# Side-chain swaps in a minibinder against 7-cyano-7-deazaguanine synthase

Target, 7-cyano-7-deazaguanine synthase from Cupriavidus taiwanensis: MTQRAIVLLSGGLDSATVLAMARAQGFETYALSMRYGQRHSSELEAAKRVAAALGAVRHEIVDLDLRRFGGSALTDDALEVPTDGASGGIPVTYVPARNTIMLSLALGWAEAVGGRDLFFGANAVDYSGYPDCRPEYVAAYETLANLATKAGVEGDRFRVHAPIIDMTKGEIIRAGIALGVDYSLTVSCYQADDDGRACGVCDSCRIRRAGFEAAGVPDPTRYQAAA

Starting minibinder, 76 residues: QKFDVSKAKTAKDFKKGNNYVRSLAKKYFETNDEKYLEEAIQLYKEFKKIEDNPYARWVIAFLEFVFLDIKEHDSQ

The two are predicted to dock like this:
């Protein structure tokens, strides 16, 4: 019987690699993306391309209505874009608890479809300040998943996987290429245009570009013309 | 010197395990000496026995996707 895994898929480099890793481990993959007030949908369009290219059997996009929680995250969805190049980079208003929210949606879906494995692209190397990207978080969430579900309480245990948690961007890229990931399909930029072209100057673009350099792989990223 | 998987319990233990397998990978790629690859394969088998431990899965992923994947293409 083929095992089913839910994979969090943002359309970015890291989550695409994780989807490929889940497939390589023999899972039938179910991709989950969340629309939570993203400035525009190029990341979600990339997620669709990646899900199709890597053979996800289902891809669900779930709308999160943040207005029900007071709406603060939606009103703060605009990244501060340097107007003069003097700004200290992209705003740190990355959605707090995003991994916990997304994993909990994935957990509900996993139990519904008879899956027991959740995959996500947490990475402690590039995002060391985030509490939900650490090995202790992964272990704690797995404990929660097994306390919070009928299947888990009855001994049919869930597993939470963060396979790239301790990998460098170069290692991630080389692993993904060996697994057949086409990174030209992905969008990692915080302020990509409608066609998914990267700004070239945000923190995500800088990390991504350095990663391709470290991997020794030509950077397939399409950059905006003003760059 | 060598990492003992049977005594690993905490996140710090598995971080030491991950650092150890990374040192094996570095030595193998620098020297091409198969003894480092053979030790990594043995550690992989030991970590797989405890893969229900989420910290073990952390080390297993490095071994599967970064280090030992290279050996599979060279099997002949």
């Amino acid at each position: 019987m083929t095992q089913r895994a839910i994979v969090l898929l943002s359309g970015g480099l890291d989550s695409a690699t994780v989807l490929a890793m889940a497939r390589a481990q023999g899972f039938e993959t179910y991709a989950l993306s969340m629309r939570y007030g993203q400035r525009h949908s190029s990341e979600l369009e990339a997620a669709k391309r990646v899900a199709a290219a890597l053979g996800a059997v289902r891809h669900e996009i779930v709308d999160l209505d943040l207005r029900r929680f007071g709406g603060s995250a939606l009103t703060d969805d605009a990244l501060e874009v340097p107007t003069d190049g003097a700004s200290g980079g992209i705003p740190v208003t990355y959605v707090p608890a995003r991994n916990t929210i997304m994993l909990s949606l994935a957990l509900g879906w996993a139990e519904a479809v008879g899956g027991r494995d959740l995959f996500f692209g947490a990475n402690a190397v590039d995002y060391s300040g985030y509490p939900d990207c650490r090995p202790e978080y992964v272990a704690a969430y797995e404990t929660l998943a097994n306390l919070a579900t009928k299947a888990g309480v009855e001994g049919d245990r869930f597993r939470v996987h963060a396979p790239i948690i301790d990998m460098t961007k170069g290692e991630i890229i080389r692993a993904g290429i060996a697994l057949g990931v086409d990174y030209s399909l992905t969008v990692s930029c915080y302020q990509a245009d409608d066609d998914g072209r990267a700004c070239g100057v945000c923190d995500s673009c800088r990390i991504r570009r350095a990663g391709f350099e470290a991997a020794g792989v030509p950077d397939p990223t399409r950059y905006q013309a003003a760059a | 010197q060598k990492f003992d998987v049977s005594k690993a319990k905490t996140a710090k233990d598995f971080k030491k395990g991950n650092n150890y397998v990374r040192s094996l990978a570095k030595k193998y790629f620098e020297t091409n000496d198969e003894k480092y690859l053979e030790e990594a394969i043995q550690l992989y088998k030991e970590f797989k026995k405890i893969e229900d431990n989420p910290y073990a899965r952390w080390v297993i992923a490095f071994l599967e996707f970064v280090f030992l994947d290279i050996k599979e293409h060279d099997s002949q």

The target site has a nonpolar middle, running from Pro135 and Ala139 through Pro163 and Ile165 to Met167, bordered by acidic Glu142, Asp166 and Glu171. The binder lays its third helix across this surface, while its first helix reaches in with Ala11, Asn18 and Arg22.

All structures and binding changes here come from a computational model, not from measurements. Each design is built on and compared with the template, the best binder so far.

## 1. Phe65→Val, Val66→Tyr

With Phe65→Val and Val66→Tyr installed in the third helix, the design is predicted to be a superior binder. Phe65 lies against target Met21, Gln25 and Leu179, whereas the smaller valine meets Ala175. Tyr66 gives up its predecessor's hold on target Met167 and Glu171, and binder Glu64 loses its hydrogen bond to Gln25.

Elsewhere, binder Ala11 gains target Pro135 and binder Trp58 gains Pro163, so the benefit may come from how the whole binder settles. This design becomes the template.

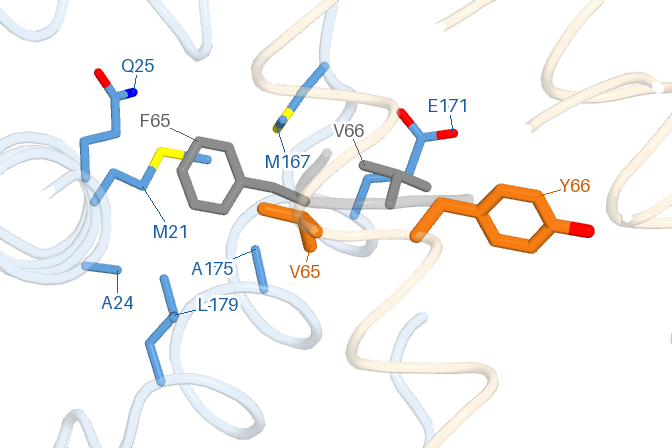
Phe65→Val and Val66→Tyr, with old side chains gray, new ones orange, and target residues including Gln25, Met167 and Ala175 blue. Dashes in these pictures mark polar contacts in a single prediction; the text counts only contacts that most of the models share.

## 2. Glu34→Lys, Glu46→Asp, Val65→Phe, Asp69→Glu

The mutant carrying Glu34→Lys, Glu46→Asp, Val65→Phe and Asp69→Glu looks like an improvement in the model. The restored Phe65 takes a different seat, keeping valine's contact with target Ala175 and adding Met167, Glu171 and Arg174. Glu69 retains aspartate's salt bridge to target Arg174 and, one carbon longer, also rests against that residue.

Positions 34 and 46, in the second helix, stay off the target. Fuller packing around Arg174 is the likely benefit, though no swap is isolated. All four pass into the template.

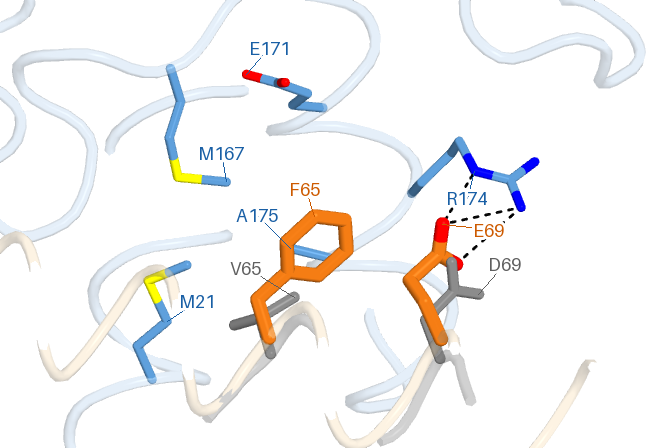
Val65→Phe and Asp69→Glu beside target Met167, Glu171, Arg174 and Ala175.

## 3. Ala11→Asn, Arg22→Ala, Trp58→Val, Glu69→Asp

Together, Ala11→Asn, Arg22→Ala, Trp58→Val and Glu69→Asp greatly weaken predicted binding. The model cannot place this binder reliably, so only the old contacts are informative. In the template, Trp58 spans target Pro135, Pro163, Ile165 and Asp166, and Arg22 pairs with Asp166 and Glu171. Binder Ala11 meets Pro135, and Glu69 meets Arg174.

Losing the broad ring and the positive charge plausibly does most of the harm, but the swaps cannot be separated. The template stays.

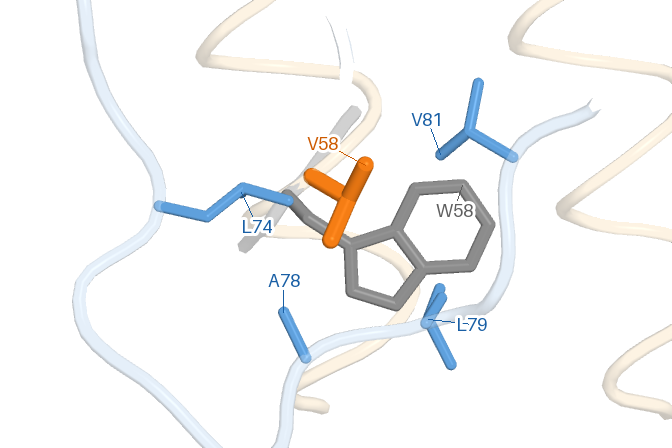
Trp58→Val, with the old binder overlaid on the new pose, near target Leu74, Ala78, Leu79 and Val81.

## 4. Ile41→Lys, Glu72→Lys

Introduced into the binder, Ile41→Lys and Glu72→Lys give a predicted affinity that is essentially conserved. These positions, in the second and third helices, have no lasting target partner before or after. Binder Trp58 slips off target Pro135 and Leu68 off Ala178, while binder Asn18 and Tyr55 gain packing against Asp166 and Glu136, respectively. The template is unchanged.

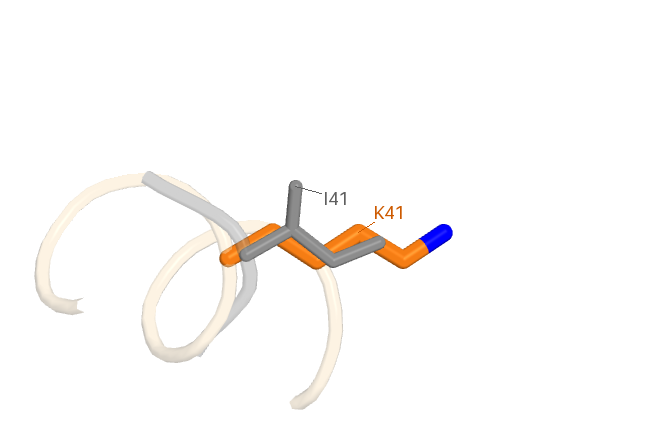
Ile41→Lys, with no target residue near enough to draw.

## 5. Ala11→Ser, Trp58→Phe, Ala61→Asp, Phe65→Tyr

With Ala11→Ser, Trp58→Phe, Ala61→Asp and Phe65→Tyr installed, the binder is expected to prove far inferior. Ser11 trades target Pro135 for a hydrogen bond to Glu136. The smaller ring at 58 gains target Val138 but loses Pro163 and Asp166, and Tyr65 loses Arg174.

Asp61 puts a carboxylate where alanine meets nonpolar target Pro163, probably a costly place to strip water from a charge. Binder Arg22 and Arg57 also shed some polar bonding, and a new salt bridge from binder Glu51 to target Arg159 does not rescue the design. None of these swaps is kept.

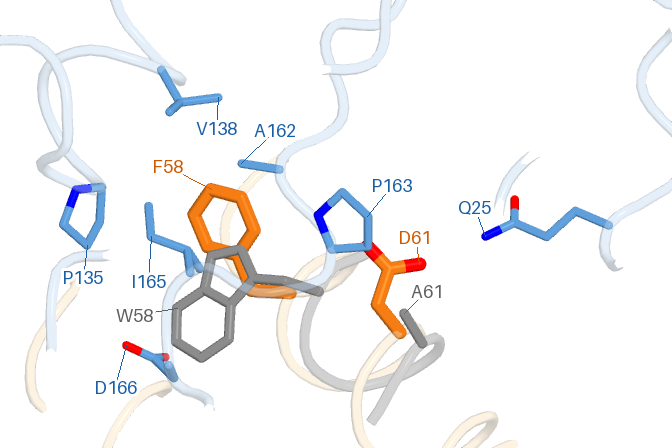
Trp58→Phe and Ala61→Asp among target Pro135, Val138, Pro163, Ile165 and Asp166.

## 6. Ala11→Lys, Arg57→Tyr, Glu64→Ser, Phe65→Asn

Honestly, the mutant with Ala11→Lys, Arg57→Tyr, Glu64→Ser and Phe65→Asn looks like a long step backward in the prediction. No trustworthy placement emerges. The template's Arg57 forms a salt bridge with target Glu142, lies along Arg159 and hydrogen-bonds to the Val160 backbone, a combination tyrosine is unlikely to reproduce.

Asn65 also removes an aromatic surface, and Lys11 adds bulk where alanine meets target Pro135. Glu64 only grazes target Gln25, so its loss may matter less. The template stands.

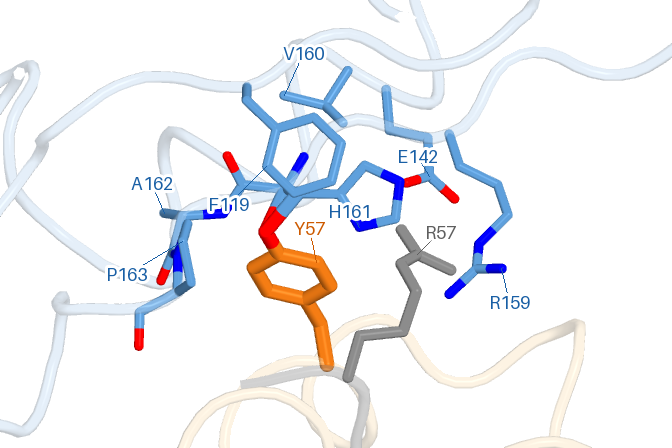
Arg57→Tyr with target residues including Glu142, Arg159 and Val160.

## 7. Phe29→Leu, Glu72→Lys

Phe29→Leu with Glu72→Lys has no appreciable effect on computed binding. Neither position 29, in the first helix, nor position 72 engages the target with either side chain. Binder Trp58 again lets go of target Pro135, suggesting that this part of its footprint is dispensable. The swaps are not carried forward.

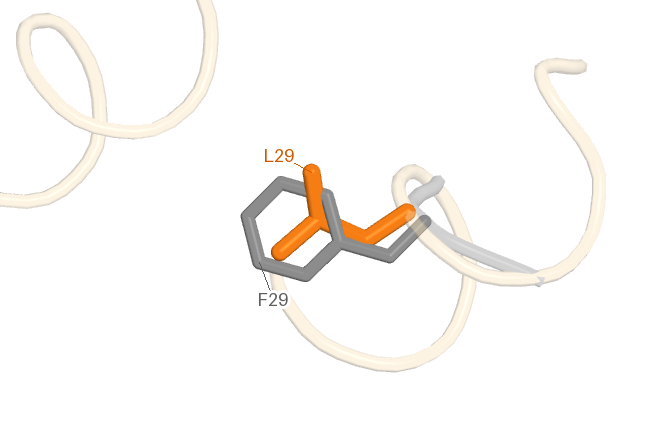
Phe29→Leu, with no target residue within drawing range.

## 8. Glu51→Ser, Pro54→Ala

Introduced together, Glu51→Ser and Pro54→Ala give a modelled affinity that is compromised. Pro54, early in the third helix, sits against target Ala139 and Glu142, but alanine reaches only Ala139. Loop position 51 has no stable partner either way, and binder Asp52 gains a salt bridge to target Arg159.

Proline's packing or its rigidity may be missed, although the loop swap could contribute. The template is retained.

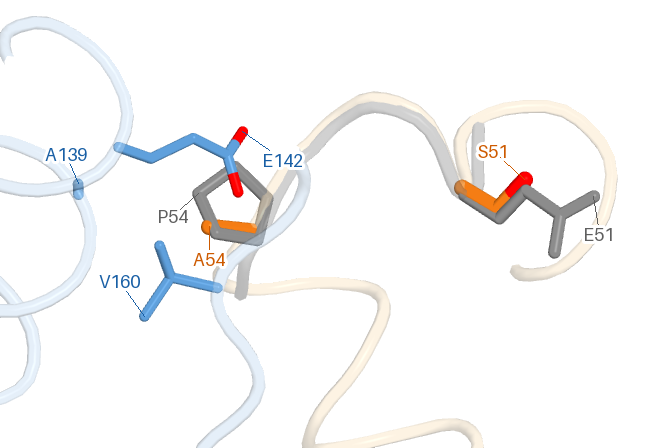
Pro54→Ala and Glu51→Ser with target Ala139, Glu142 and Val160.

## 9. Ile41→Lys, Tyr66→Val

With Ile41→Lys and Tyr66→Val installed, the binder is predicted to prove superior. In the current template, Tyr66 hydrogen-bonds to target Glu171. Valine makes no lasting contact, and position 41 remains off the interface, so the contacts do not explain the gain.

Ile41→Lys is part of the neutral design 4, which points tentatively to position 66. Both swaps enter the template.

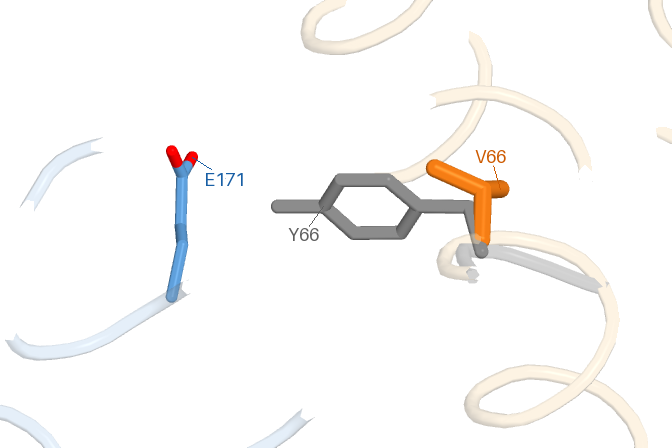
Tyr66→Val beside target Glu171.

## 10. Ala40→Leu, Lys45→Glu, Tyr55→His, Glu64→Ile

The mutant combining Ala40→Leu, Lys45→Glu, Tyr55→His and Glu64→Ile looks like a wash in the model. His55 keeps tyrosine's contact with target Pro135 but not Ala139, and Ile64 drops a faint contact with Gln25. Binder Ala11 picks up target Glu136, while the second-helix swaps stay clear of the target.

A smaller ring at 55 appears tolerable in this company. The template does not change.

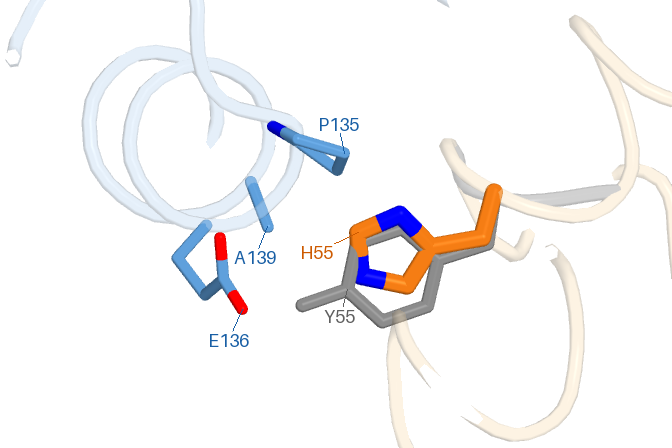
Tyr55→His next to target Pro135, Glu136 and Ala139.

## 11. Lys12→Ala, Lys45→Glu, Phe62→Met, Glu64→Leu

Lys12→Ala, Lys45→Glu, Phe62→Met and Glu64→Leu jointly weaken predicted binding. Phe62, in the third helix, presses against target Met167 and Glu171, whereas methionine only skims them and Asp166. Binder Glu69 also loses its packing against target Arg174.

Positions 12 and 45 lie outside the interface, and 64 stays marginal at target Gln25. Exchanging a rigid ring for a flexible chain is therefore the likeliest cause, though it is not tested alone. The design is set aside.

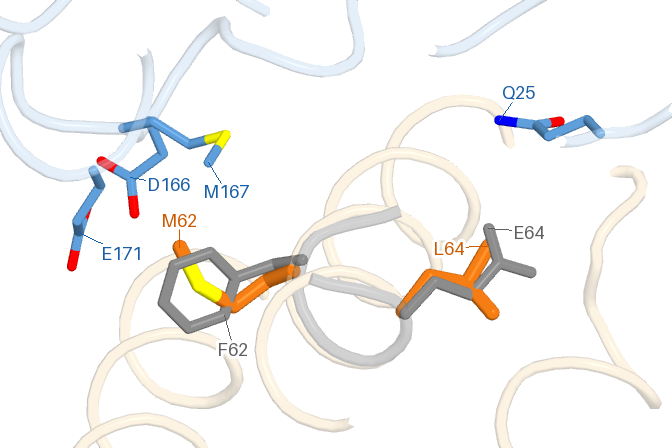
Phe62→Met and Glu64→Leu with target Gln25, Asp166, Met167 and Glu171.

## 12. Tyr55→Leu, Phe65→Lys

Introduced into the third helix, Tyr55→Leu and Phe65→Lys give a computed affinity that is reduced. Lys65 still reaches target Met167, Glu171 and Ala175, but brings a positive charge close to Arg174, against which binder Glu69 no longer packs.

Leu55 keeps target Pro135 and loses Ala139, as histidine does in the neutral design 10. That makes repulsion at 65 the stronger suspect. The template holds.

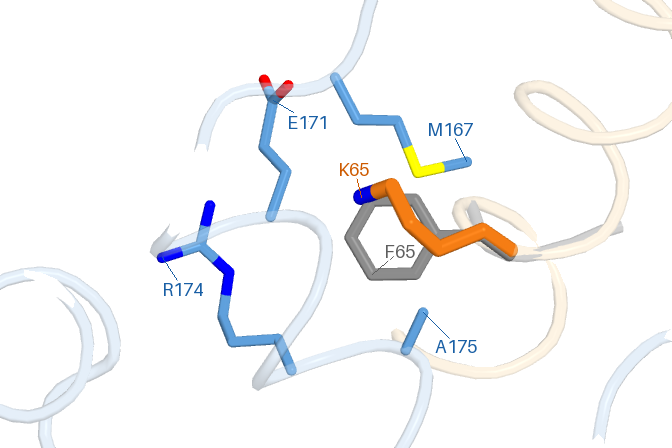
Phe65→Lys amid target Met167, Glu171, Arg174 and Ala175.

## 13. Asp4→Lys, Asn18→Lys, Val21→Ile, Ala40→Leu

With Asp4→Lys, Asn18→Lys, Val21→Ile and Ala40→Leu installed, the model expects an inferior binder. Asn18 hydrogen-bonds to target Asp166, and lysine engages that residue more fully, with packing, a backbone hydrogen bond and a salt bridge. However, binder Arg22 loses its own hydrogen bond and salt bridge to Asp166.

The other swapped positions stay off the target. Lysine may simply displace a better-placed neighbour from their shared partner. No swap is adopted.

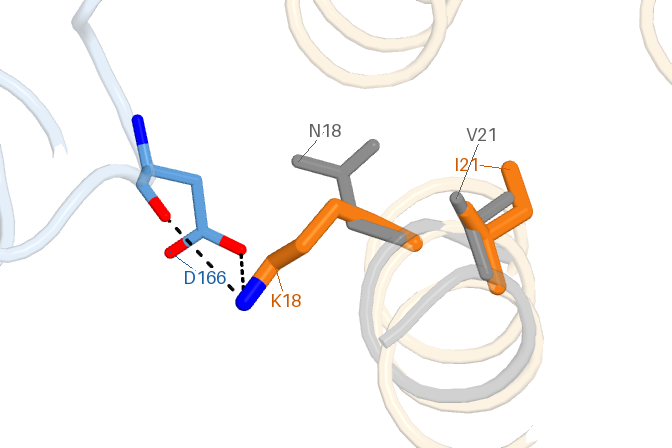
Asn18→Lys and Val21→Ile with target Asp166.

## 14. Pro54→Ile, Arg57→Thr

The Pro54→Ile, Arg57→Thr mutant looks like a large step backward in predicted binding. Short, neutral Thr57 loses arginine's links to target Glu142, Arg159 and Val160. Ile54 keeps proline's partners and adds target Val138.

The first helix's contacts shift too: Ala11 moves from target Pro135 to Glu136, and Asp166 loses its hydrogen bond from binder Asn18 and its salt bridge from Arg22. Removing Arg57 probably dominates, consistent with design 6. The template remains.

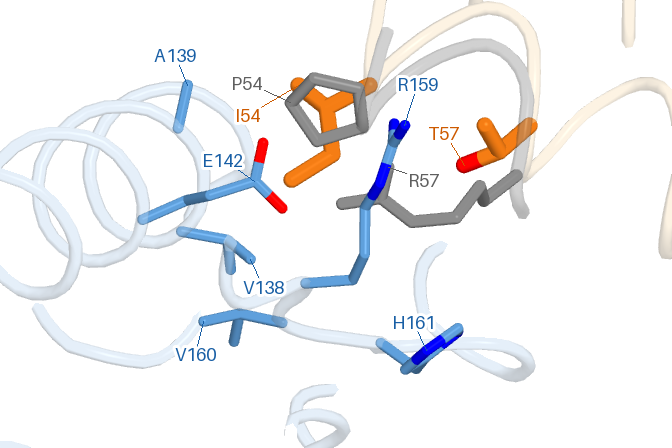
Pro54→Ile and Arg57→Thr facing target Val138, Ala139, Glu142, Arg159 and Val160.

## The resulting binder

The best overall is design 9: QKFDVSKAKTAKDFKKGNNYVRSLAKKYFETNDKKYLEEAKQLYKDFKKIEDNPYARWVIAFLEFVFLEIKEHDSQ

It is predicted to bind far better than the start, with a confidently modelled interface. Positions 65 and 66 have returned to their original residues, leaving Glu34→Lys, Ile41→Lys, Glu46→Asp and Asp69→Glu as the net swaps. Only Glu69 among these contacts the target, so direct contacts may explain just part of the gain.

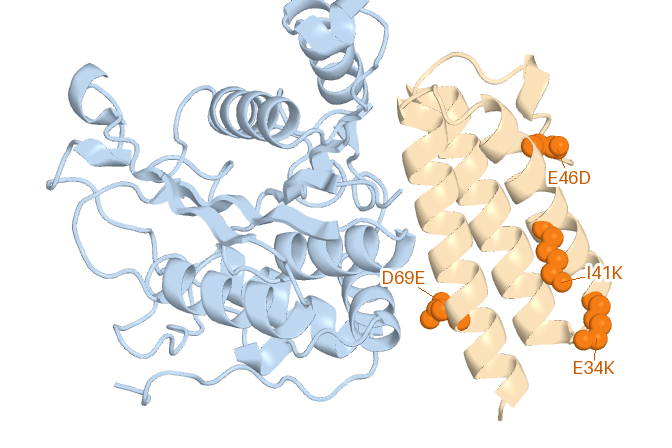
The whole final complex, with the target pale blue, the binder pale orange and side chains that differ from the start as orange spheres.

## What this target wants

The predictions favor a binder helix with aromatic side chains along its contact face: Trp58 over target Pro163 and Ile165, Phe62 on Met167 and Glu171, and Phe65 reaching Arg174 and Ala175. Compact Pro54 and Ala61 complete that face. Around it, they favor complementary charges, with binder Arg57 at target Glu142, Arg22 at Asp166 and Glu171, and Glu69 at Arg174.

Designs fare worse when they remove either arginine, shrink Trp58 or Pro54, or replace the ring at 62. Charges to avoid are an acid at 61, a lysine at 65 beside target Arg174, and a lysine at 18 competing with Arg22. Binder positions 29, 41, 55, 64 and 72 appear more forgiving. Because every design combines swaps, each of these single-position preferences remains an inference.